# A helical minibinder on the strand surface of a DUF1579 protein

The binder covers a surface of β-strands on a DUF1579 domain-containing protein from Bacteroidota, where hydrophobic side chains lie between turns and loops bearing charged residues. This 70-residue minibinder lays its second helix across the strands, and its third helix reaches one edge. All structures and effects on binding described here are computed, not measured.

Target sequence: MRIIVLIIIGLNFTFSAYTQEKTESVDQLNFMVGKWDGNGWILGKDRIKKHFSQSEIIQSKVKGRALIVNGLGYEIDSTGAITDREIHEAFGIISYNNERKTVTMISFSSMKGRMESDMMILGEKKLQWSFKDEKSGATIRFTEDFSKENKWSEIGEVSMDGENWHQFFEMNLSKQ

Starting binder: SAKELFREFKELARKAIEDGDPSPATYLALQALFERVIKAAKDDPERQKAAEEFWKAYLDFIDEEEERRR

The two are predicted to dock like this:
């Protein structure tokens, strides 16, 4: 009873601590706040990478009850020059969703209209946002890694079965 | 299986073209399925060729839709 019971109690404590949440605040995500710049790529047709320059501005609002996210990316041409051709624009609001009992992001993007995605914590300053597209049956997820000081690394992946994931996106940003 | 993956890929591609669906989510789904079909059919050049033909047909549809929406 002793060792097994102690392990079970320990797991319950860890689970409770992990799910213990500030009811109205997203201050645990303040490491995301700032101005970020860098480069990325997204797969275009023919599976050829289209490179872009990305700017992200994340701000805390309403005394830590929300973060707003402003993203803007410009295509990089074959010579390596940043063009004025906008490849991606997005606006997002990160907040605690009382109905879903988790942090969510409501976002608006040039690729997809309004969507709501759930946050999953993967580790220290590592997050994942996911969305299921009912028309195609695909699940799309973005994994964000802020664990290296002043670095934001992100990949986007798609799956038809939740087991086999195909990467279509990457960006690497530095805090300004 | 390779046969089942190919059927799923073909049906989604055909439906996207028939419905006139140019959405990015469907593109990503088809791209992911295509990769899996090609990998699973590494020793089956006829299935690889068939998958490549469906992929090209879908990309041609996408190109036509992008021109119309411009």
């Amino acid at each position: 009873m002793r060792i097994i019971v102690l392990i079970i109690i320990g797991l319950n404590f860890t689970f409770s601590a992990y799910t213990q949440e500030k009811t109205e605040s997203v201050d645990q995500l303040n490491f995301m706040v700032g101005k970020w710049d860098g480069n990325g790529w997204i797969l275009g047709k023919d599976r050829i990478k289209k490179h872009f320059s990305q700017s992200e501005i994340i701000q805390s609002k309403v005394k830590g009850r929300a973060l707003i996210v402003n993203g803007l990316g410009y295509e990089i041409d074959s010579t390596g020059a940043i063009t004025d051709r906008e490849i991606h624009e997005a606006f997002g609001i990160i907040s605690y969703n009382n109905e879903r009992k988790t942090v969510t992001m409501i976002s608006f993007s040039s690729m997809k209209g309004r969507m709501e995605s759930d946050m999953m914590i993967l580790g220290e300053k590592k997050l994942q946002w996911s969305f299921k597209d009912e028309k195609s049956g695909a699940t799309i997820r973005f994994t964000e890694d802020f664990s290296k000081e002043n670095k934001w690394s992100e990949i986007g992946e798609v799956s038809m079965d939740g087991e086999n994931w195909h990467q279509f996106f990457e960006m690497n940003l530095s805090k300004q | 299986s390779a046969k089942e993956l190919f059927r799923e890929f073909k049906e989604l591609a055909r439906k996207a073209i028939e419905d006139g669906d140019p959405s990015p989510a469907t593109y990503l789904a088809l791209q992911a399925l295509f990769e899996r079909v090609i990998k699973a059919a590494k020793d089956d050049p006829e299935r690889q060729k068939a998958a490549e033909e469906f992929w090209k047909a879908y990309l041609d549809f996408i190109d036509e839709e992008e021109e119309r929406r411009r």

Each design modifies the running best, initially the starting binder, and is compared with it.

## The charged edge and the strand face

For the D63N variant, we'd expect binding to be much weaker than the running best's. Binder Asp63, on helix 3, forms a salt bridge with target Lys45. Asparagine keeps the shape but removes the charge, and no reliable pose emerges, suggesting that the starting interface depends on this pairing.

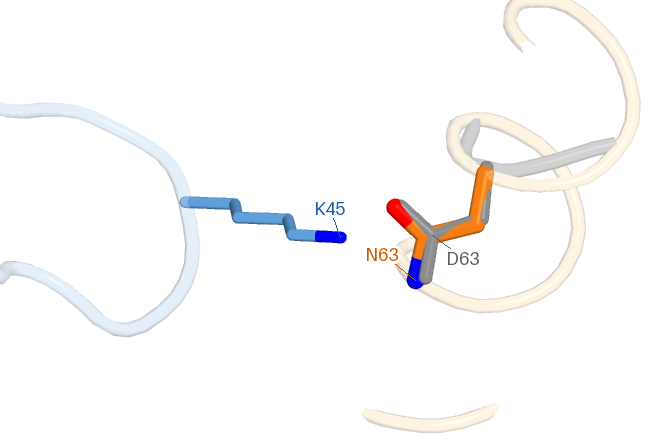
D63N beside target Lys45, laid onto the earlier pose, with the old side chain gray, the new one orange and target residues blue. Only one of the repeated predictions is pictured each time, with dashes for its possible hydrogen bonds; some don't hold up in repeat predictions, and the text doesn't count them.

Consider A29S + L33Y, which tends to leave predicted binding alone. Both helix 2 positions touch target Met160 before and after. This flexible side chain seems to accept more polar neighbors without rewarding them, and the starting binder is retained.

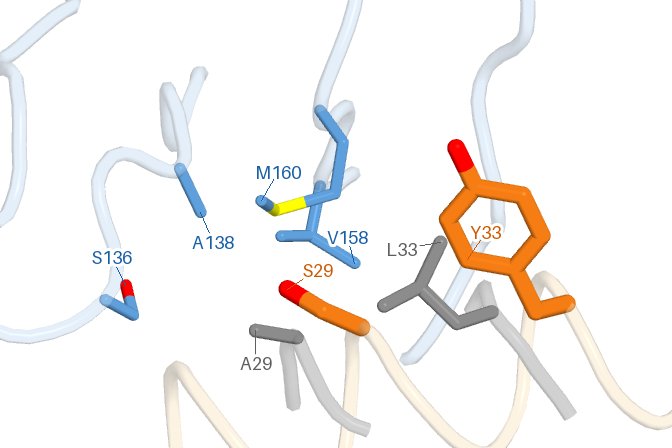
A29S + L33Y near target Ser136, Ala138, Val158 and Met160.

As a result of D63Q, predicted affinity decreases sharply. Glutamine, like asparagine, can form hydrogen bonds but cannot replace the salt bridge to target Lys45. The complex again lacks a dependable pose.

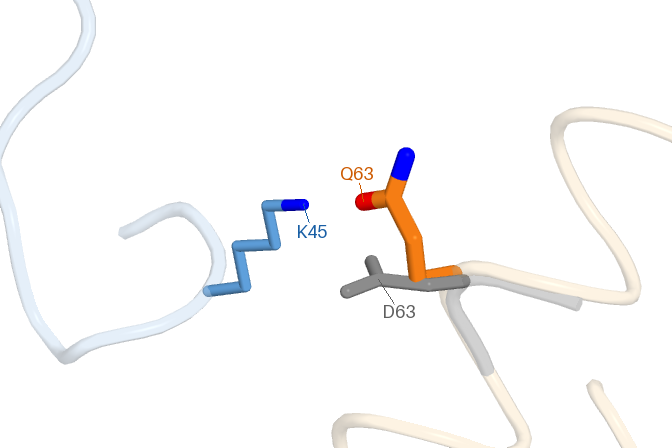
D63Q beside target Lys45, superimposed on the earlier pose.

For A32L + D63L, we'd expect far weaker binding. The design enlarges binder Ala32, which rests against target His166, and removes the charge facing target Lys45. No trustworthy pose results, and the contributions of the two changes cannot be separated here.

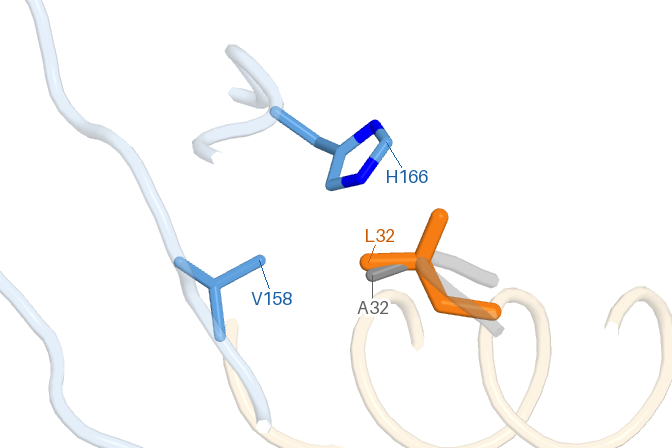
A32L near target Val158 and His166.

Consider L28A, which tends to worsen modelled binding. Binder Leu28 sits in the middle of the interface, against target Ile140, Val158 and Phe168. Alanine reaches only Phe168, and the binder shifts, making some new contacts but losing others with target Asp133, Lys135 and Met160. Leucine probably seats the helix by filling this hydrophobic patch.

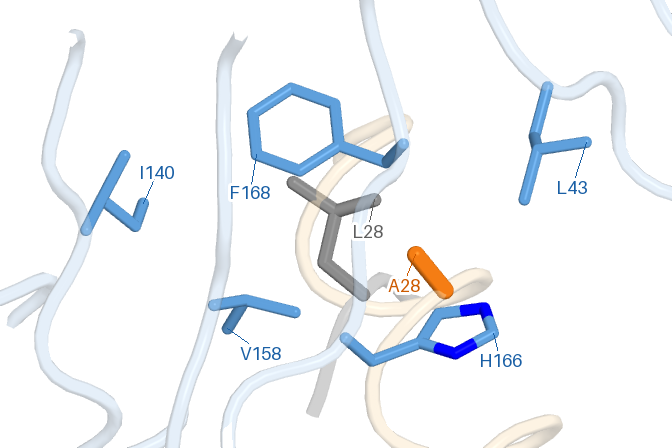
L28A among target Leu43, Ile140, Val158, His166 and Phe168.

## The surface beneath helix 2

As a result of P24Y, predicted affinity increases greatly. Binder Pro24, near the start of helix 2, touches only target Met111. Tyrosine keeps that contact, extends to target Ile42 and Phe168, and hydrogen-bonds to the backbone of target Leu43. Binder Trp55 and Leu59 also pick up contacts with target Asp46. A ring that covers hydrophobic surface while placing its hydroxyl at a strand backbone plausibly explains the gain. This design becomes the running best.

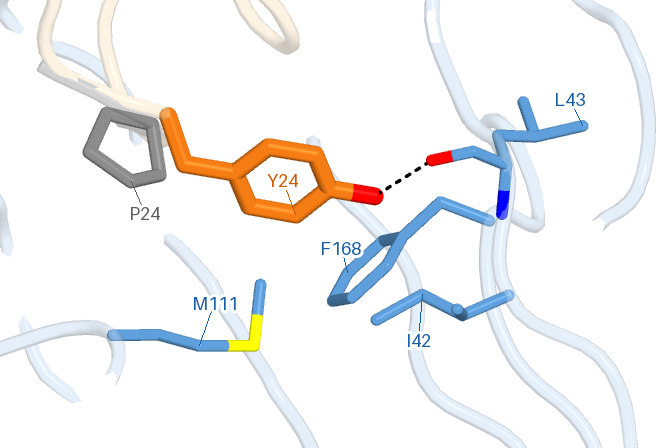
P24Y with target Ile42, Leu43, Met111 and Phe168.

For A25F + Q31W, we'd expect stronger binding than the running best's. Binder Ala25 touches only target Asp133, whereas phenylalanine also reaches Lys112, Phe131 and Ile140. Binder Gln31 lies against target Arg47 in the running best, and tryptophan adds Leu43, Val158, His166 and Gln167. Both rings appear to cover surface that smaller residues leave open, although neither can be credited alone. Both changes are carried forward alongside Tyr24.

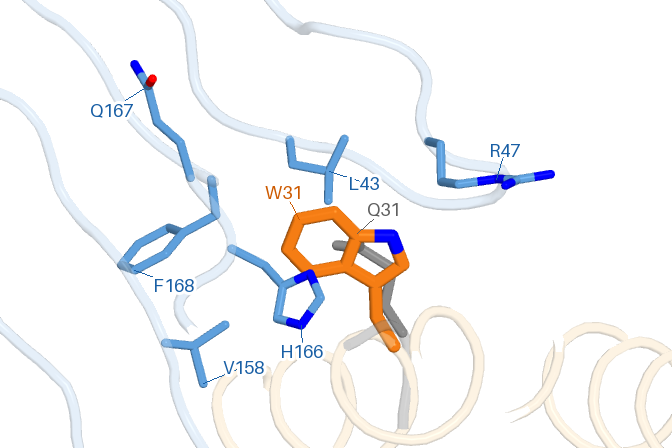
Q31W with target Leu43, Arg47, Val158, His166, Gln167 and Phe168.

Consider A32K, which tends to worsen predicted binding severely. Lysine keeps alanine's contact with target His166 and adds a hydrogen bond to it, but binder Asp21 loses its salt bridge to target Lys135. A long, charged side chain probably fits poorly where the helix approaches the strands so closely.

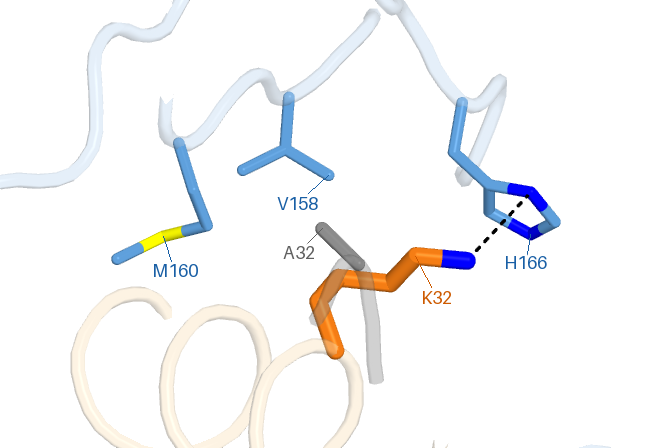
A32K near target Val158, Met160 and His166.

As a result of Y24W + L28I, computed affinity decreases. Tryptophan still touches target Ile42 and Met111 but loses tyrosine's contact with Phe168 and its hydrogen bond to the Leu43 backbone. Isoleucine keeps leucine's contacts with target Val158 and Phe168. The visible losses point to position 24, though the β-branched isoleucine may also suit the helix less well.

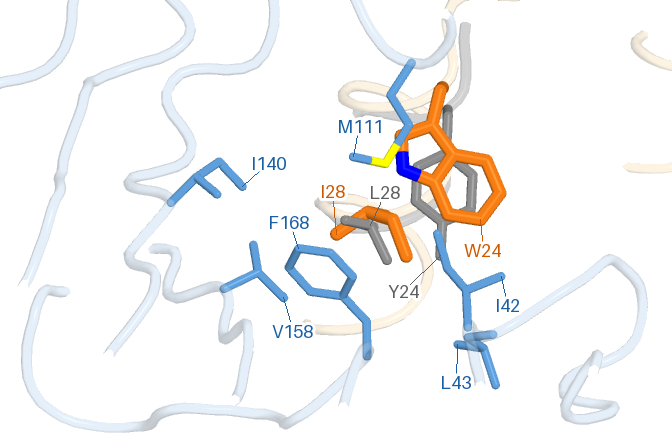
Y24W + L28I with target Ile42, Leu43, Met111, Ile140, Val158 and Phe168.

## The rim of the interface

For S1G + W55F, we'd expect binding on par with the running best's. The binder's first residue makes no lasting target contact in either form. On helix 3, phenylalanine meets target Arg47, whereas Trp55 has no steady partner in the running best. Binder Asp63 loses its salt bridge while other residues move against target Lys45, so gains and losses may cancel. Neither change is kept.

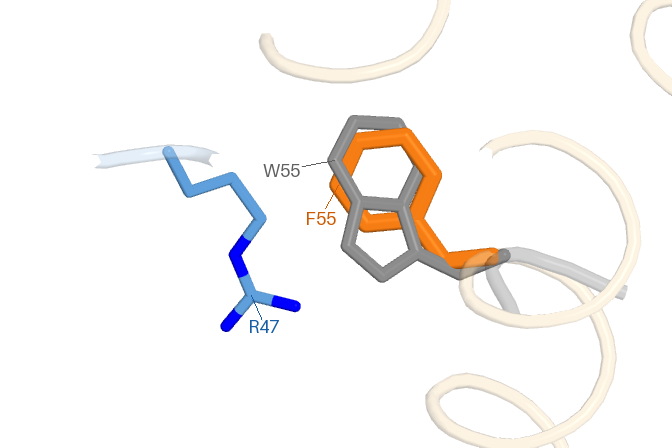
W55F beside target Arg47.

Consider Y27F, which tends to leave modelled binding alone. Binder Tyr27 lies along target Leu43, Gly44 and Lys45 and hydrogen-bonds to the Gly44 backbone. Phenylalanine preserves the packing without that bond, suggesting that the ring matters more than the hydroxyl. Tyrosine stays in the running best.

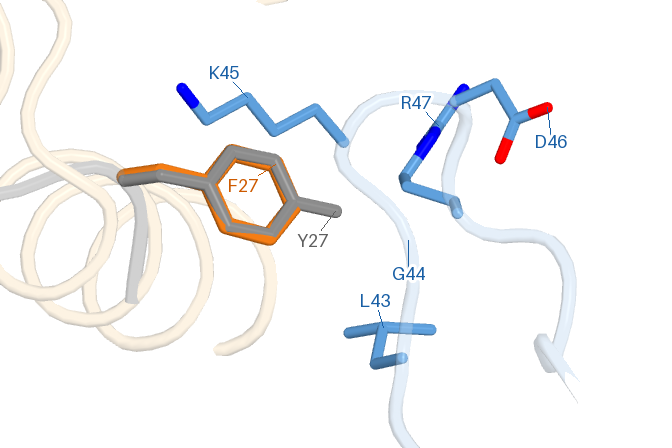
Y27F along target Leu43, Gly44, Lys45, Asp46 and Arg47.

With R36D + R47L, predicted affinity holds. Binder Arg36 forms a salt bridge with target Asp161 and touches Asn164. Aspartate instead puts like charges close together, but it hydrogen-bonds to target His166, and binder Lys39 bonds to Asn164, perhaps compensating. The binder's own position 47 has no steady target contact as arginine or leucine. The running best is unchanged.

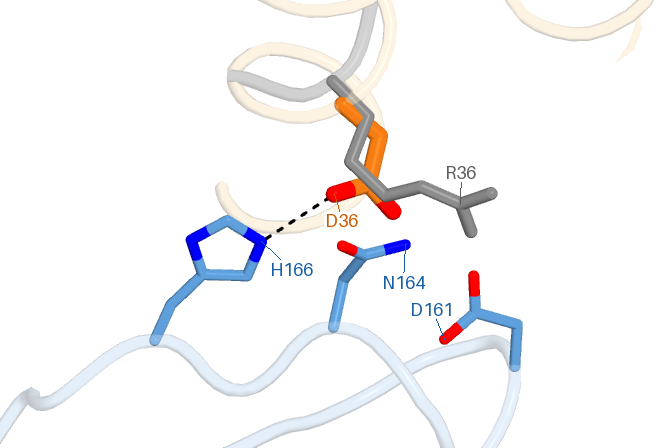
R36D near target Asp161, Asn164 and His166.

For D63I + E66D, we'd expect binding similar to the running best's, in which binder Asp63 and Glu66 both pair with target Lys45. Isoleucine gives up that contact, while Asp66 maintains a salt bridge. The contrast with earlier changes at position 63 may reflect this neighboring acid, or the broader aromatic interface now holding helix 2. The pair is not adopted.

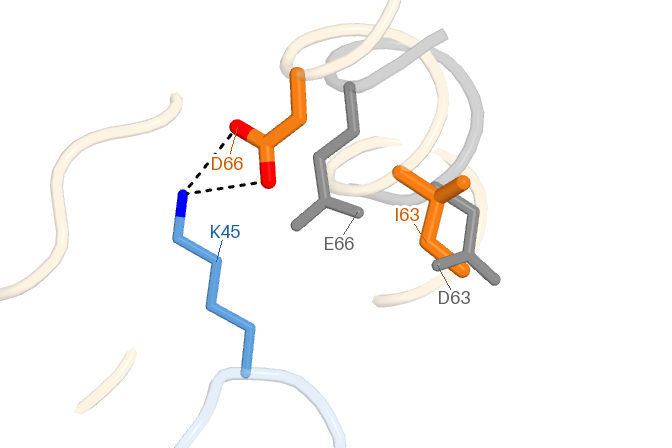
D63I + E66D beside target Lys45.

Consider L59S + R68K, which tends to have little effect on predicted binding. Serine loses the contact of binder Leu59 with target Asp46, and neither residue at position 68 engages the target consistently. A leucine against a charged loop residue probably contributes little, and the running best stands.

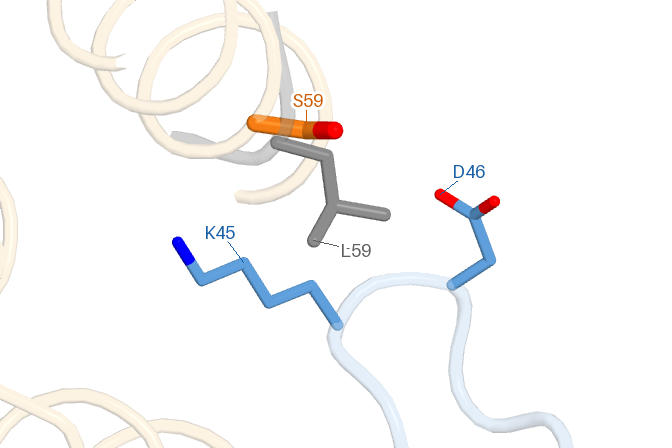
L59S near target Lys45 and Asp46.

With W55F alone, computed affinity holds. Phenylalanine again reaches target Arg47, and binder Ile62 meets target Lys45, while the contacts of binder Leu59 and Asp63 are lost. This edge seems to allow several roughly equivalent arrangements, and Trp55 is retained.

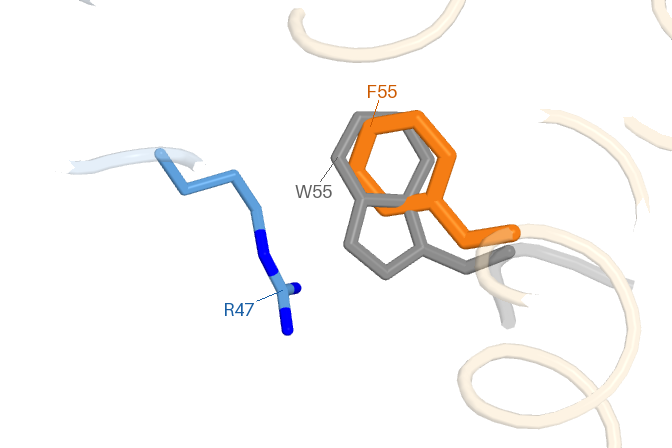
The single change W55F next to target Arg47.

## The helix near target His166

For the A32L variant, we'd expect binding to be weaker than the running best's. Leucine extends alanine's contact with target His166 to Val158 and Met160, yet binder Asp21 loses its salt bridge to target Lys135, as it does with A32K. Since both a charged and a hydrophobic replacement fare poorly, bulk is the likely problem, perhaps because it disturbs the seating of the helix.

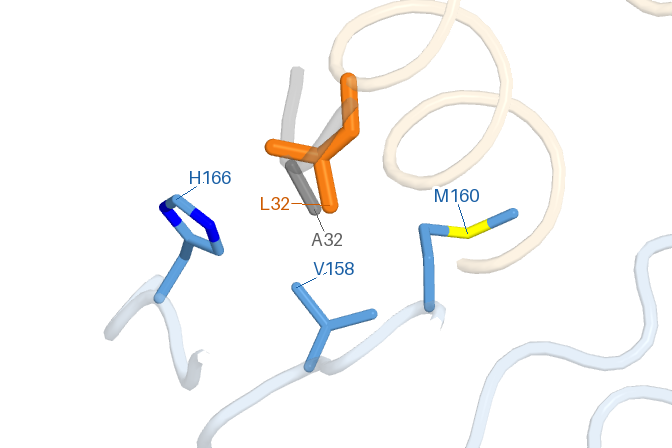
A32L among target Val158, Met160 and His166.

## The interface as a whole

The best design overall carries P24Y + A25F + Q31W. It has a confidently modelled interface and is predicted to bind far better than the starting binder.

Final binder: SAKELFREFKELARKAIEDGDPSYFTYLALWALFERVIKAAKDDPERQKAAEEFWKAYLDFIDEEEERRR

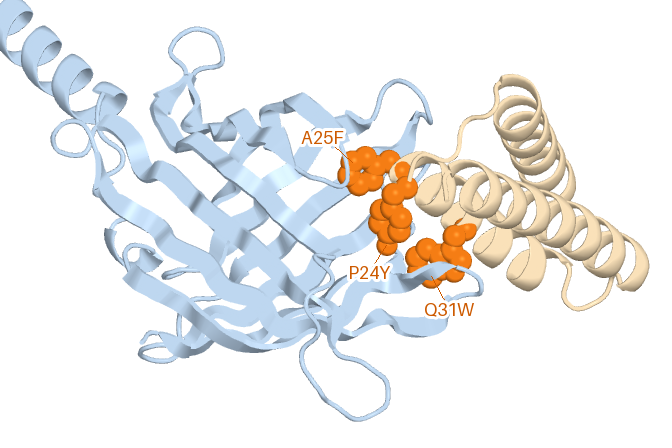
The final complex, with the target pale blue, the binder pale orange and side chains that differ from the start shown as orange spheres.

The predictions favor a helix that covers the target's strands with large hydrophobic side chains. The clearest preference is for tyrosine at binder position 24, where it contacts target Ile42, Met111 and Phe168 and bonds to the Leu43 backbone. Phe25 and Trp31 are favored as a pair, extending coverage toward target Phe131 and Ile140 on one side and Leu43 and His166 on the other. Leucine suits position 28, over target Val158 and Phe168, and either tyrosine or phenylalanine serves at 27. Position 32, against target His166, is best kept small.

At the rim, the models favor an acidic residue within reach of target Lys45, particularly before the aromatic contacts are in place. The salt bridge from binder Asp21 to target Lys135 may also be worth preserving, as it disappears in several designs predicted to bind more weakly. Binder positions 29, 33, 36, 55 and 59 tolerate the replacements tried without an evident gain. The predictions argue against shrinking Leu28, enlarging Ala32, combining Trp24 with Ile28, or neutralizing Asp63 in an otherwise sparse interface.